Student: The target is a ribonuclease domain-containing protein from Gammaproteobacteria, possibly just one domain of it.

Target sequence: AARAAGSDQRDGLPGFLPAEARQTIALIQHGGPFPHRQDGTTFGNREQRLPQRPRGYYREYTVDTPGASNRGARRIITGGDPPQAWYYTDDHYDSFRSFTVPAPGERP

Starting minibinder: QELEPPTETDKEDMIEKLEWKLEQARKKGLSSPKEAAKIYPPSSFPMQLVEKLYAEKKGSKDPEIKEVVEFMKHLIEKKKQQ

Predicted structure:
Amino acid sequence: AARAAGSDQRDGLPGFLPAEARQTIALIQHGGPFPHRQDGTTFGNREQRLPQRPRGYYREYTVDTPGASNRGARRIITGGDPPQAWYYTDDHYDSFRSFTVPAPGERP
Amino acid sequence: QELEPPTETDKEDMIEKLEWKLEQARKKGLSSPKEAAKIYPPSSFPMQLVEKLYAEKKGSKDPEIKEVVEFMKHLIEKKKQQ
């Protein structure tokens, strides 16, 4: 199949990402500012759901959950600086889906 | 074995995850921490971190934290029975 299954080719991001995740990705690529103090802090990967990396490799960012009274369960995790790996969770780190993000200016 | 100590972010993430798990259990009609612990096995959590948080938080007077502490207590008890 075509990469990313085709339906979200305009921004190069996969269709499983909600609009709020796309907003978070844009903030990450811009370098902030971020709405939550936890955004951009080290993600520990203590449940070992992601590949093992030295501490500091993973950072986490909140993805808004409309209607939630708290930060909700949605996150983007990046690996590397600048980000070389991208993951999305909507179940508070129980599972992740990996994806690629075009560098600014490299979108098809 | 020596493990890297949890950061404050690690601790906050785990508390929030435990709160989220309690919320999911309530949606299934399991309204107490004890009932929630029946459907979430200890092996699905980093139990060394859970045990550390329990020790740090068990004296808390914050109603939201007390519910999470109760949940952690039941997870720890279930782990001892493995």

All structures and outcomes here are computed, and none has been tested by experiment.

The first variant changes the binder's E to K at position 16, in helix 1. E16 forms salt bridges with the target's R71 and R75. What happens?

Tutor: Computed binding goes down sharply, and no reliable bound arrangement emerges. The likely reason is that a positive side chain now faces two arginines, replacing attraction with repulsion.

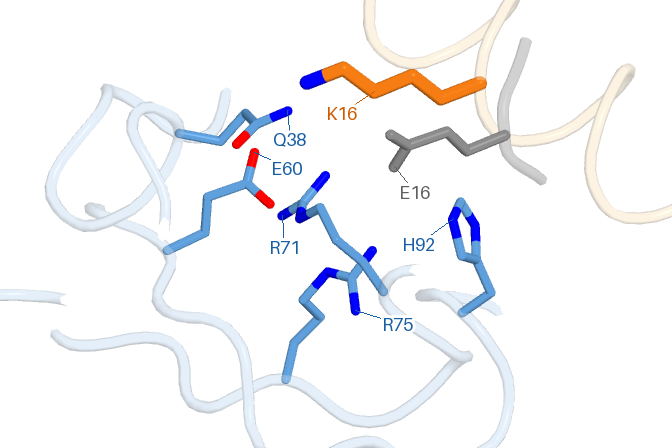
E to K at position 16 near target R71 and R75, with the old side chain gray, the new one orange and the target's residues blue. Only one of the repeated predictions is pictured each time, with dashes for its possible hydrogen bonds; the description keeps to bonds found in a majority of the models.

Student: What about K to Q at position 21? That helix 1 lysine pairs with the target's D94.

Tutor: It comes out behind in the prediction. Q21 only grazes D94, while the binder's T9 loses its hold on target T41 and its D10 loses a hydrogen bond to the backbone of target G44. Glutamine is polar but uncharged, so it probably cannot stand in for the salt bridge.

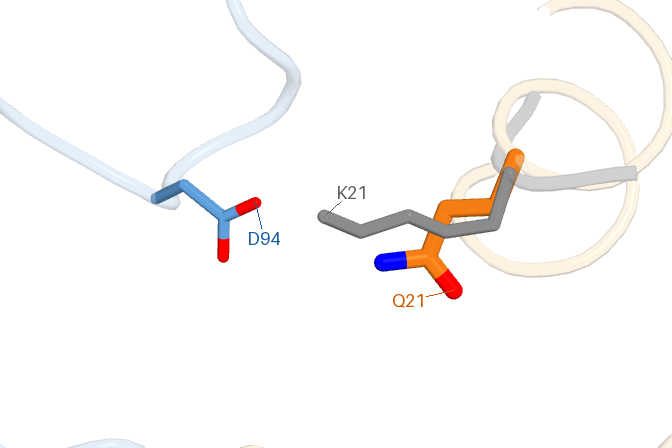
K to Q at position 21, beside target D94.

Student: Suppose we take E to W at position 16, the glutamate that bridges target R71 and R75?

Tutor: The calculation strongly disfavors it and cannot place the binder with confidence. Tryptophan can stack against arginine, but here a bulky, neutral ring appears to be a poor replacement for the negative charge.

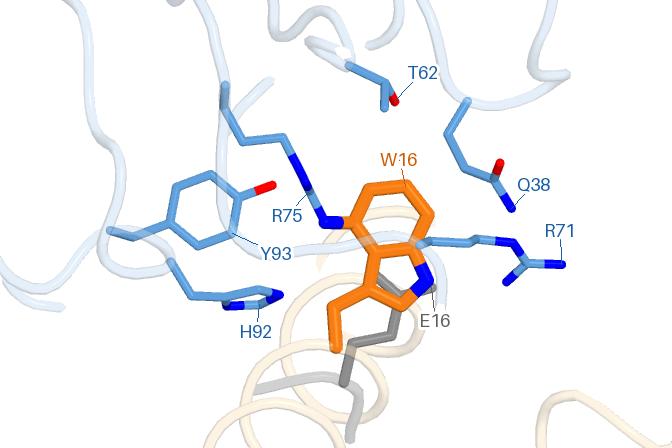
E to W at position 16, with target R71, R75 and H92 among its neighbors.

Student: Next is D to E at position 10, in helix 1. D10 lies against target R46, forms salt bridges with R46 and R55, and hydrogen-bonds to the G44 backbone.

Tutor: Computed binding goes down. E10 keeps both salt bridges but misses G44, and hydrogen bonds from binder P5 to target R55 and from binder T9 to target T41 disappear. The extra methylene may unsettle the surrounding fit even though the charge is unchanged.

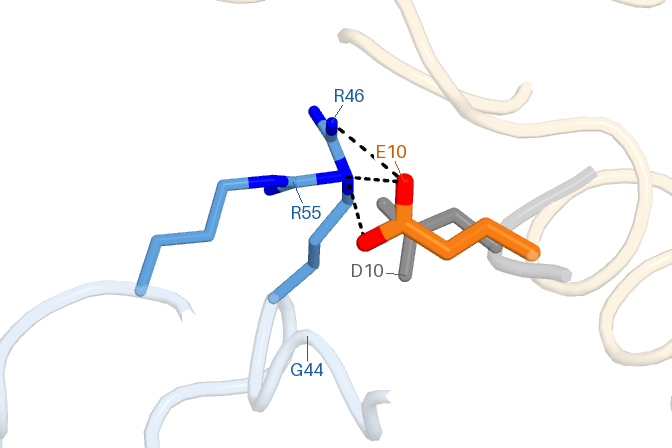
D to E at position 10, among target G44, R46 and R55.

Student: Now three substitutions in helix 1: D to S at position 13, E to P at position 16 and W to F at position 20. On the target, D13 bridges R71 and hydrogen-bonds to Y93, close to the like-charged E60. E16 pairs with R71 and R75, and W20 rests on A73, D91 and H92.

Tutor: This variant falls far behind in the prediction, with no dependable placement on the target. It removes two acids and shrinks an aromatic ring, and proline tends to disrupt a helix. Any of these could contribute.

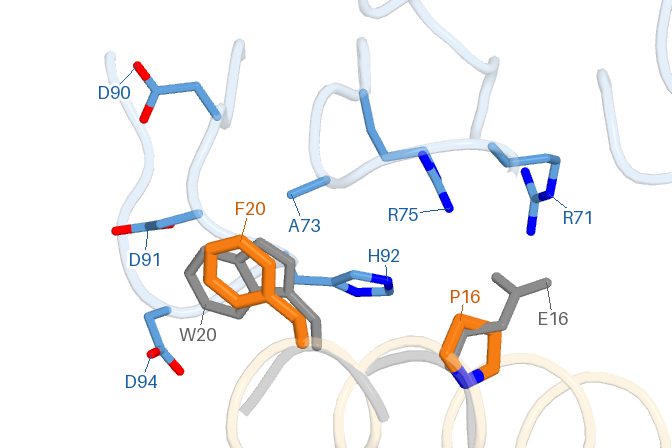
W to F at position 20 and E to P at position 16, laid onto the earlier design's pose near target R71, A73, R75 and H92.

Student: How about M to A at position 14? This helix 1 methionine only brushes target E47.

Tutor: It is favored by the calculation and becomes the incumbent. A14 makes no lasting contact with the target, but the binder's S43 gains a backbone hydrogen bond to target R49. Perhaps the smaller, helix-friendly residue lets that loop settle closer; the contacts do not establish the cause.

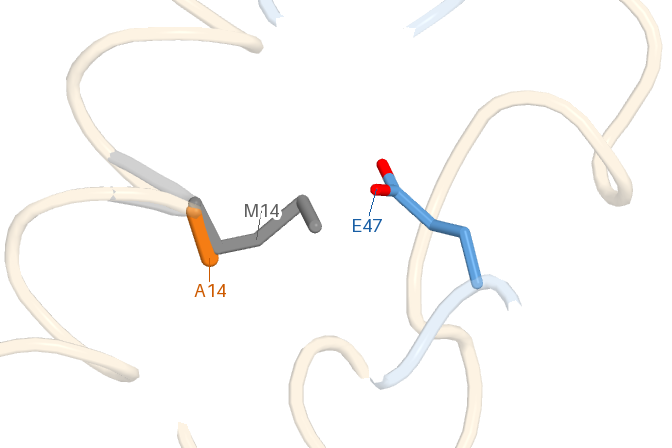
M to A at position 14, near target E47.

Student: With A14 in place, consider L to M at position 49, in helix 3. The leucine just reaches target R46.

Tutor: That comes out behind in the prediction. M49 sits more fully against R46, so added contact alone does not explain the result. One possibility is that a flexible, nonpolar chain offers little to a charged partner.

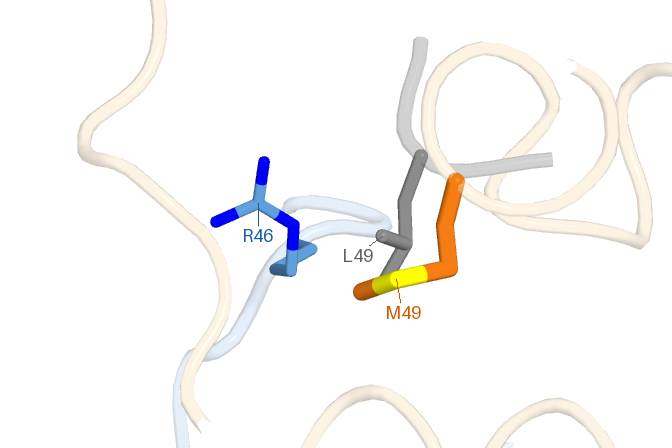
L to M at position 49, beside target R46.

Student: The next variant combines Q to G at position 1, P to K at position 6 and E to D at position 12. In the opening loop, Q1 has no steady partner and P6 leans on target R46. In helix 1, E12 bridges target R37 and hydrogen-bonds to Q38.

Tutor: Computed binding drops a long way. G1 stays free, D12 loses both partners, and K6 makes a backbone hydrogen bond to target R55. Binder L49 moves against R46, but E4 and P5 lose their backbone hydrogen bonds to R46 and R55. Replacing a rigid proline with a positive residue near arginines may disturb the loop, though no substitution is isolated.

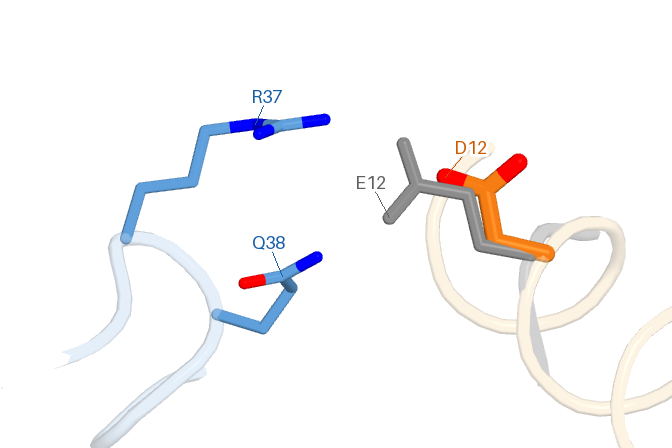
E to D at position 12, near target R37 and Q38.

Student: Then we have P to Q at position 6, K to L at position 17 and F to Y at position 45. P6 touches target R46, and the loop residue F45 skims target E47. K17, in helix 1, bridges target E47 and D94 and hydrogen-bonds to the H92 backbone.

Tutor: The set is heavily disfavored by the calculation, which finds no convincing complex. Leucine can supply none of the lysine's polar bonds, making it a natural suspect, but the other two substitutions may share the blame.

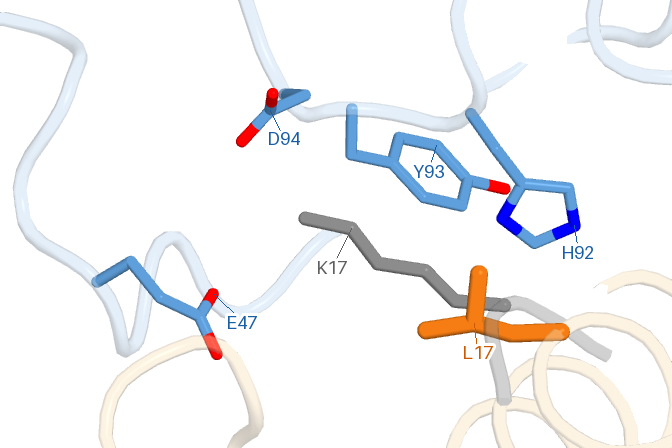
K to L at position 17, among target E47, H92, Y93 and D94.

Student: And L to F at position 49, where leucine lightly touches target R46?

Tutor: It ends up far behind in the prediction. F49 lies against R46, but binder P5 loses its hydrogen bond to target R55, and binder T9 lets go of target T41 and E60. The rigid ring may shift the binder without offering the arginine a countercharge.

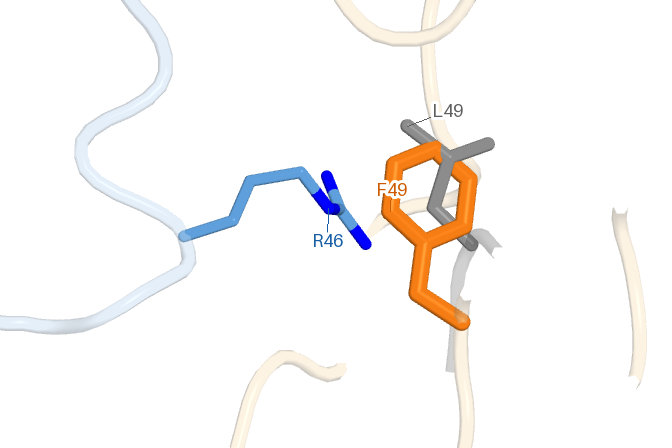
L to F at position 49, beside target R46.

Student: What does E to K at position 12 do? The glutamate pairs with target R37 and hydrogen-bonds to Q38.

Tutor: Computed binding stays about level, so the incumbent remains. K12 rests against Q38 without the salt bridge, and binder T9 parts from target E60. The R37 pairing seems dispensable, which also makes its loss an unlikely explanation for the earlier drop involving D12.

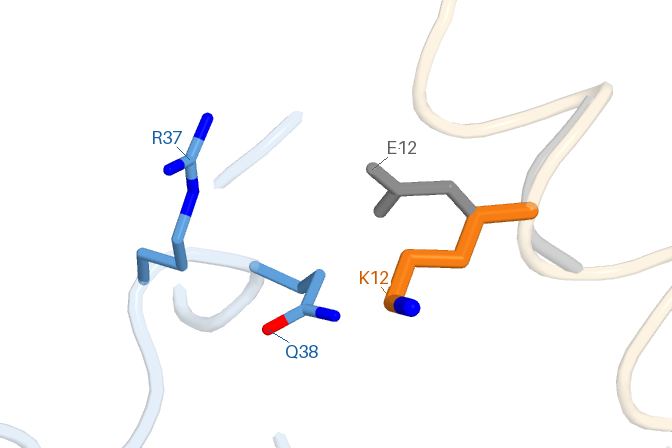
E to K at position 12, near target R37 and Q38.

Student: Consider E to M at position 2, D to H at position 13 and S to T at position 44. The loop residues make only glancing contacts, E2 with target Q48 and S44 with target E47, R49 and D94. D13 engages target R71 and Y93, near E60.

Tutor: Together they lower computed binding greatly. M2 and T44 remain marginal. H13 hydrogen-bonds to target E60 and touches Y93, but has no salt bridge to R71, and the hydrogen bonds of binder P5 and T9 vanish. Losing the acid may outweigh relieving its repulsion with E60, although the effects cannot be separated.

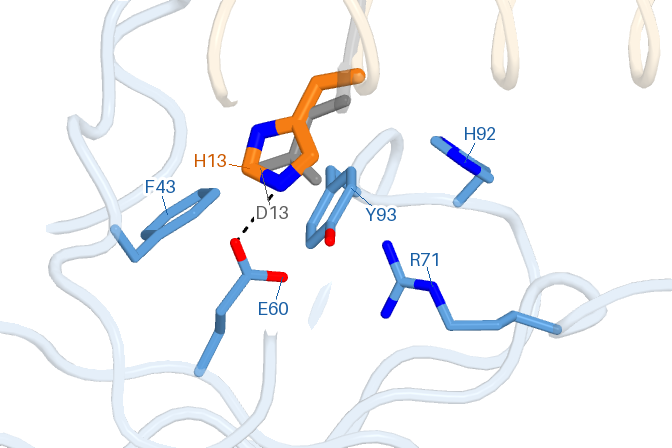
D to H at position 13, with target E60, R71 and Y93 nearby.

Student: What of E to L at position 4, E to D at position 16 and L to D at position 49? In the opening loop, E4 bridges target R55 and makes a backbone hydrogen bond to R46. E16 pairs with target R71 and R75, and L49 grazes R46.

Tutor: This variant comes out ahead in the prediction, and all three substitutions join A14 in the incumbent. L4 keeps the backbone bond and lies along R55, D16 bridges only R71, and D49 gains a salt bridge to R46. Binder L3 and T7 pick up target Q48 and R55, while T9 loses its contacts and D10 its bond to G44. Giving R46 another acid plausibly helps, but the credit belongs to the set.

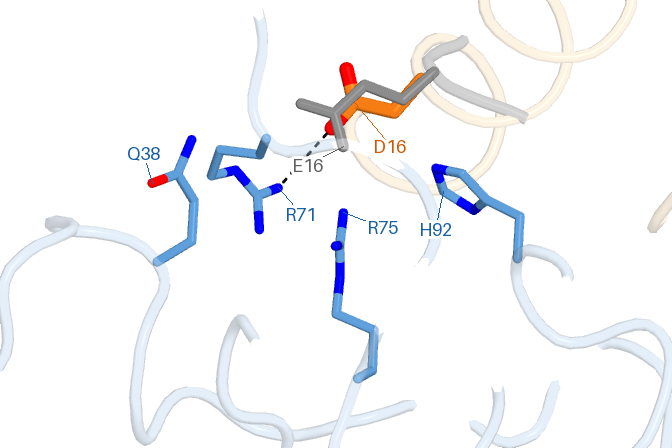
E to D at position 16, near target R71 and R75.

Student: From there, take L to W at position 4, D to H at position 16 and W to V at position 20. On the target, L4 holds R46 and R55, D16 bridges R71, and W20 covers A73, D91 and H92.

Tutor: The calculation disfavors this by a wide margin. W4 keeps the backbone bond but leaves R55, V20 hardly reaches the target, and binder P46 and D49 no longer rest against R46. H16 hydrogen-bonds to target G72 and H92 and touches N70 and R71. These new contacts probably cannot make up for the missing acid and the ring at position 20, though the three effects are entangled.

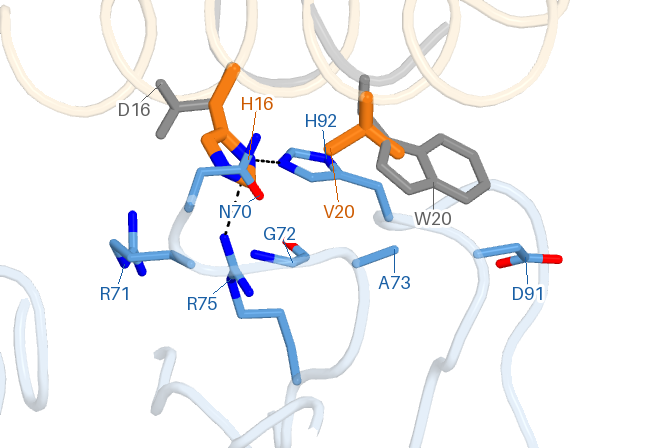
D to H at position 16 and W to V at position 20, near target R71, G72, A73 and H92.

Student: What about D to E at position 16 alone? The aspartate pairs with target R71.

Tutor: It comes out about even in the prediction, and D16 stays. E16 reaches both R71 and R75, yet the second bridge brings no evident benefit. Charge seems to matter more than length here, suggesting that the earlier gain came from position 4, position 49 or both.

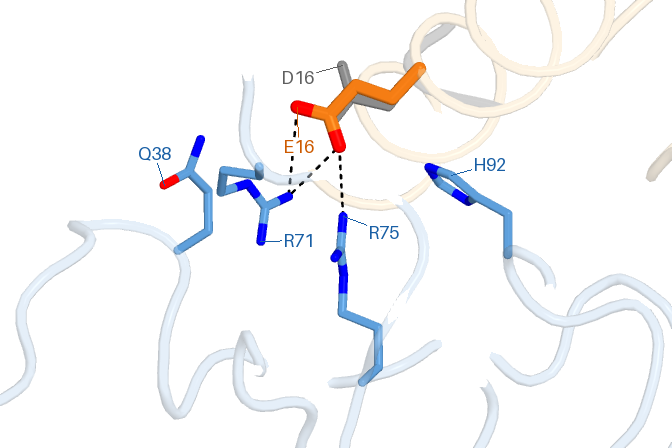
D to E at position 16, beside target R71 and R75.

Student: And D to E at position 10 in this incumbent, where D10 bridges target R46 and R55?

Tutor: Computed binding goes down. E10 retains both bridges and touches G44, but binder L3 and T7 lose target Q48 and R55, and binder K17 loses its hydrogen bond to H92. In both backgrounds, the longer acid appears to hold its partners at its neighbors' expense.

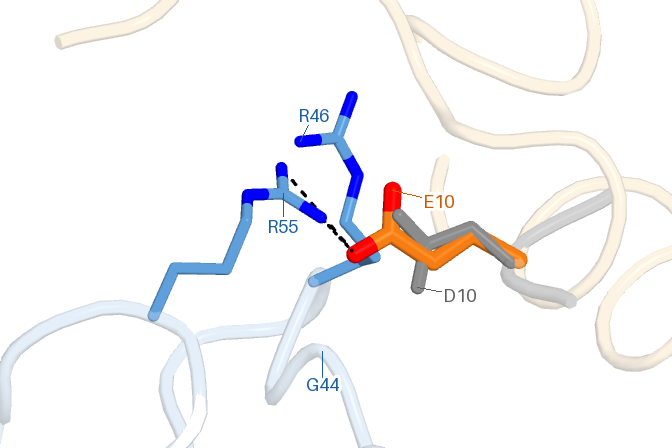
D to E at position 10 in the updated incumbent, among target G44, R46 and R55.

Student: Which design is best overall?

Tutor: The incumbent with L4, A14, D16 and D49. It comes out far ahead of the start in the prediction, with a confidently modelled interface.

Final sequence: QELLPPTETDKEDAIDKLEWKLEQARKKGLSSPKEAAKIYPPSSFPMQDVEKLYAEKKGSKDPEIKEVVEFMKHLIEKKKQQ

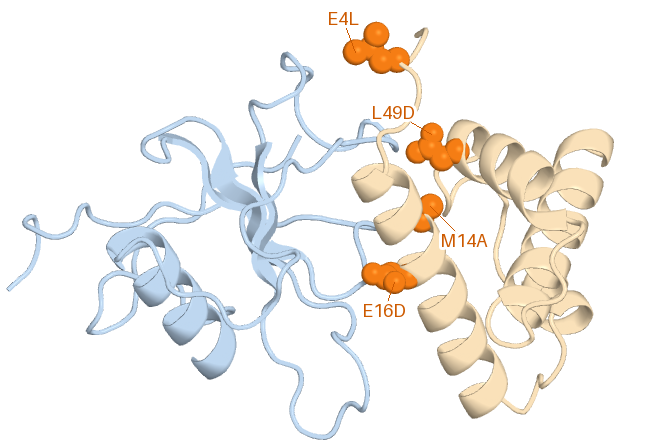
The whole final complex, with the target pale blue, the binder pale orange and side chains that differ from the start as orange spheres.

Student: So what does this target want from a binder?

Tutor: The predictions favor acids facing its arginines: aspartate at binder position 10 for R46 and R55, and either acid at 16 for R71. Aspartate at 49, also facing R46, is favored as part of a set. They favor lysine at 21 for target D94 and a small alanine at 14.

Combined substitutions give weaker support for keeping the binder's D13 against target Y93, its K17 between E47 and D94, and its W20 over A73, D91 and H92. The same goes for the opening loop, where L4 and P5 make backbone hydrogen bonds to target R46 and R55. Position 12 tolerates a charge reversal.

The predictions argue against a positive or bulky neutral residue at 16, a longer acid at 10, glutamine at 21, and methionine or phenylalanine at 49.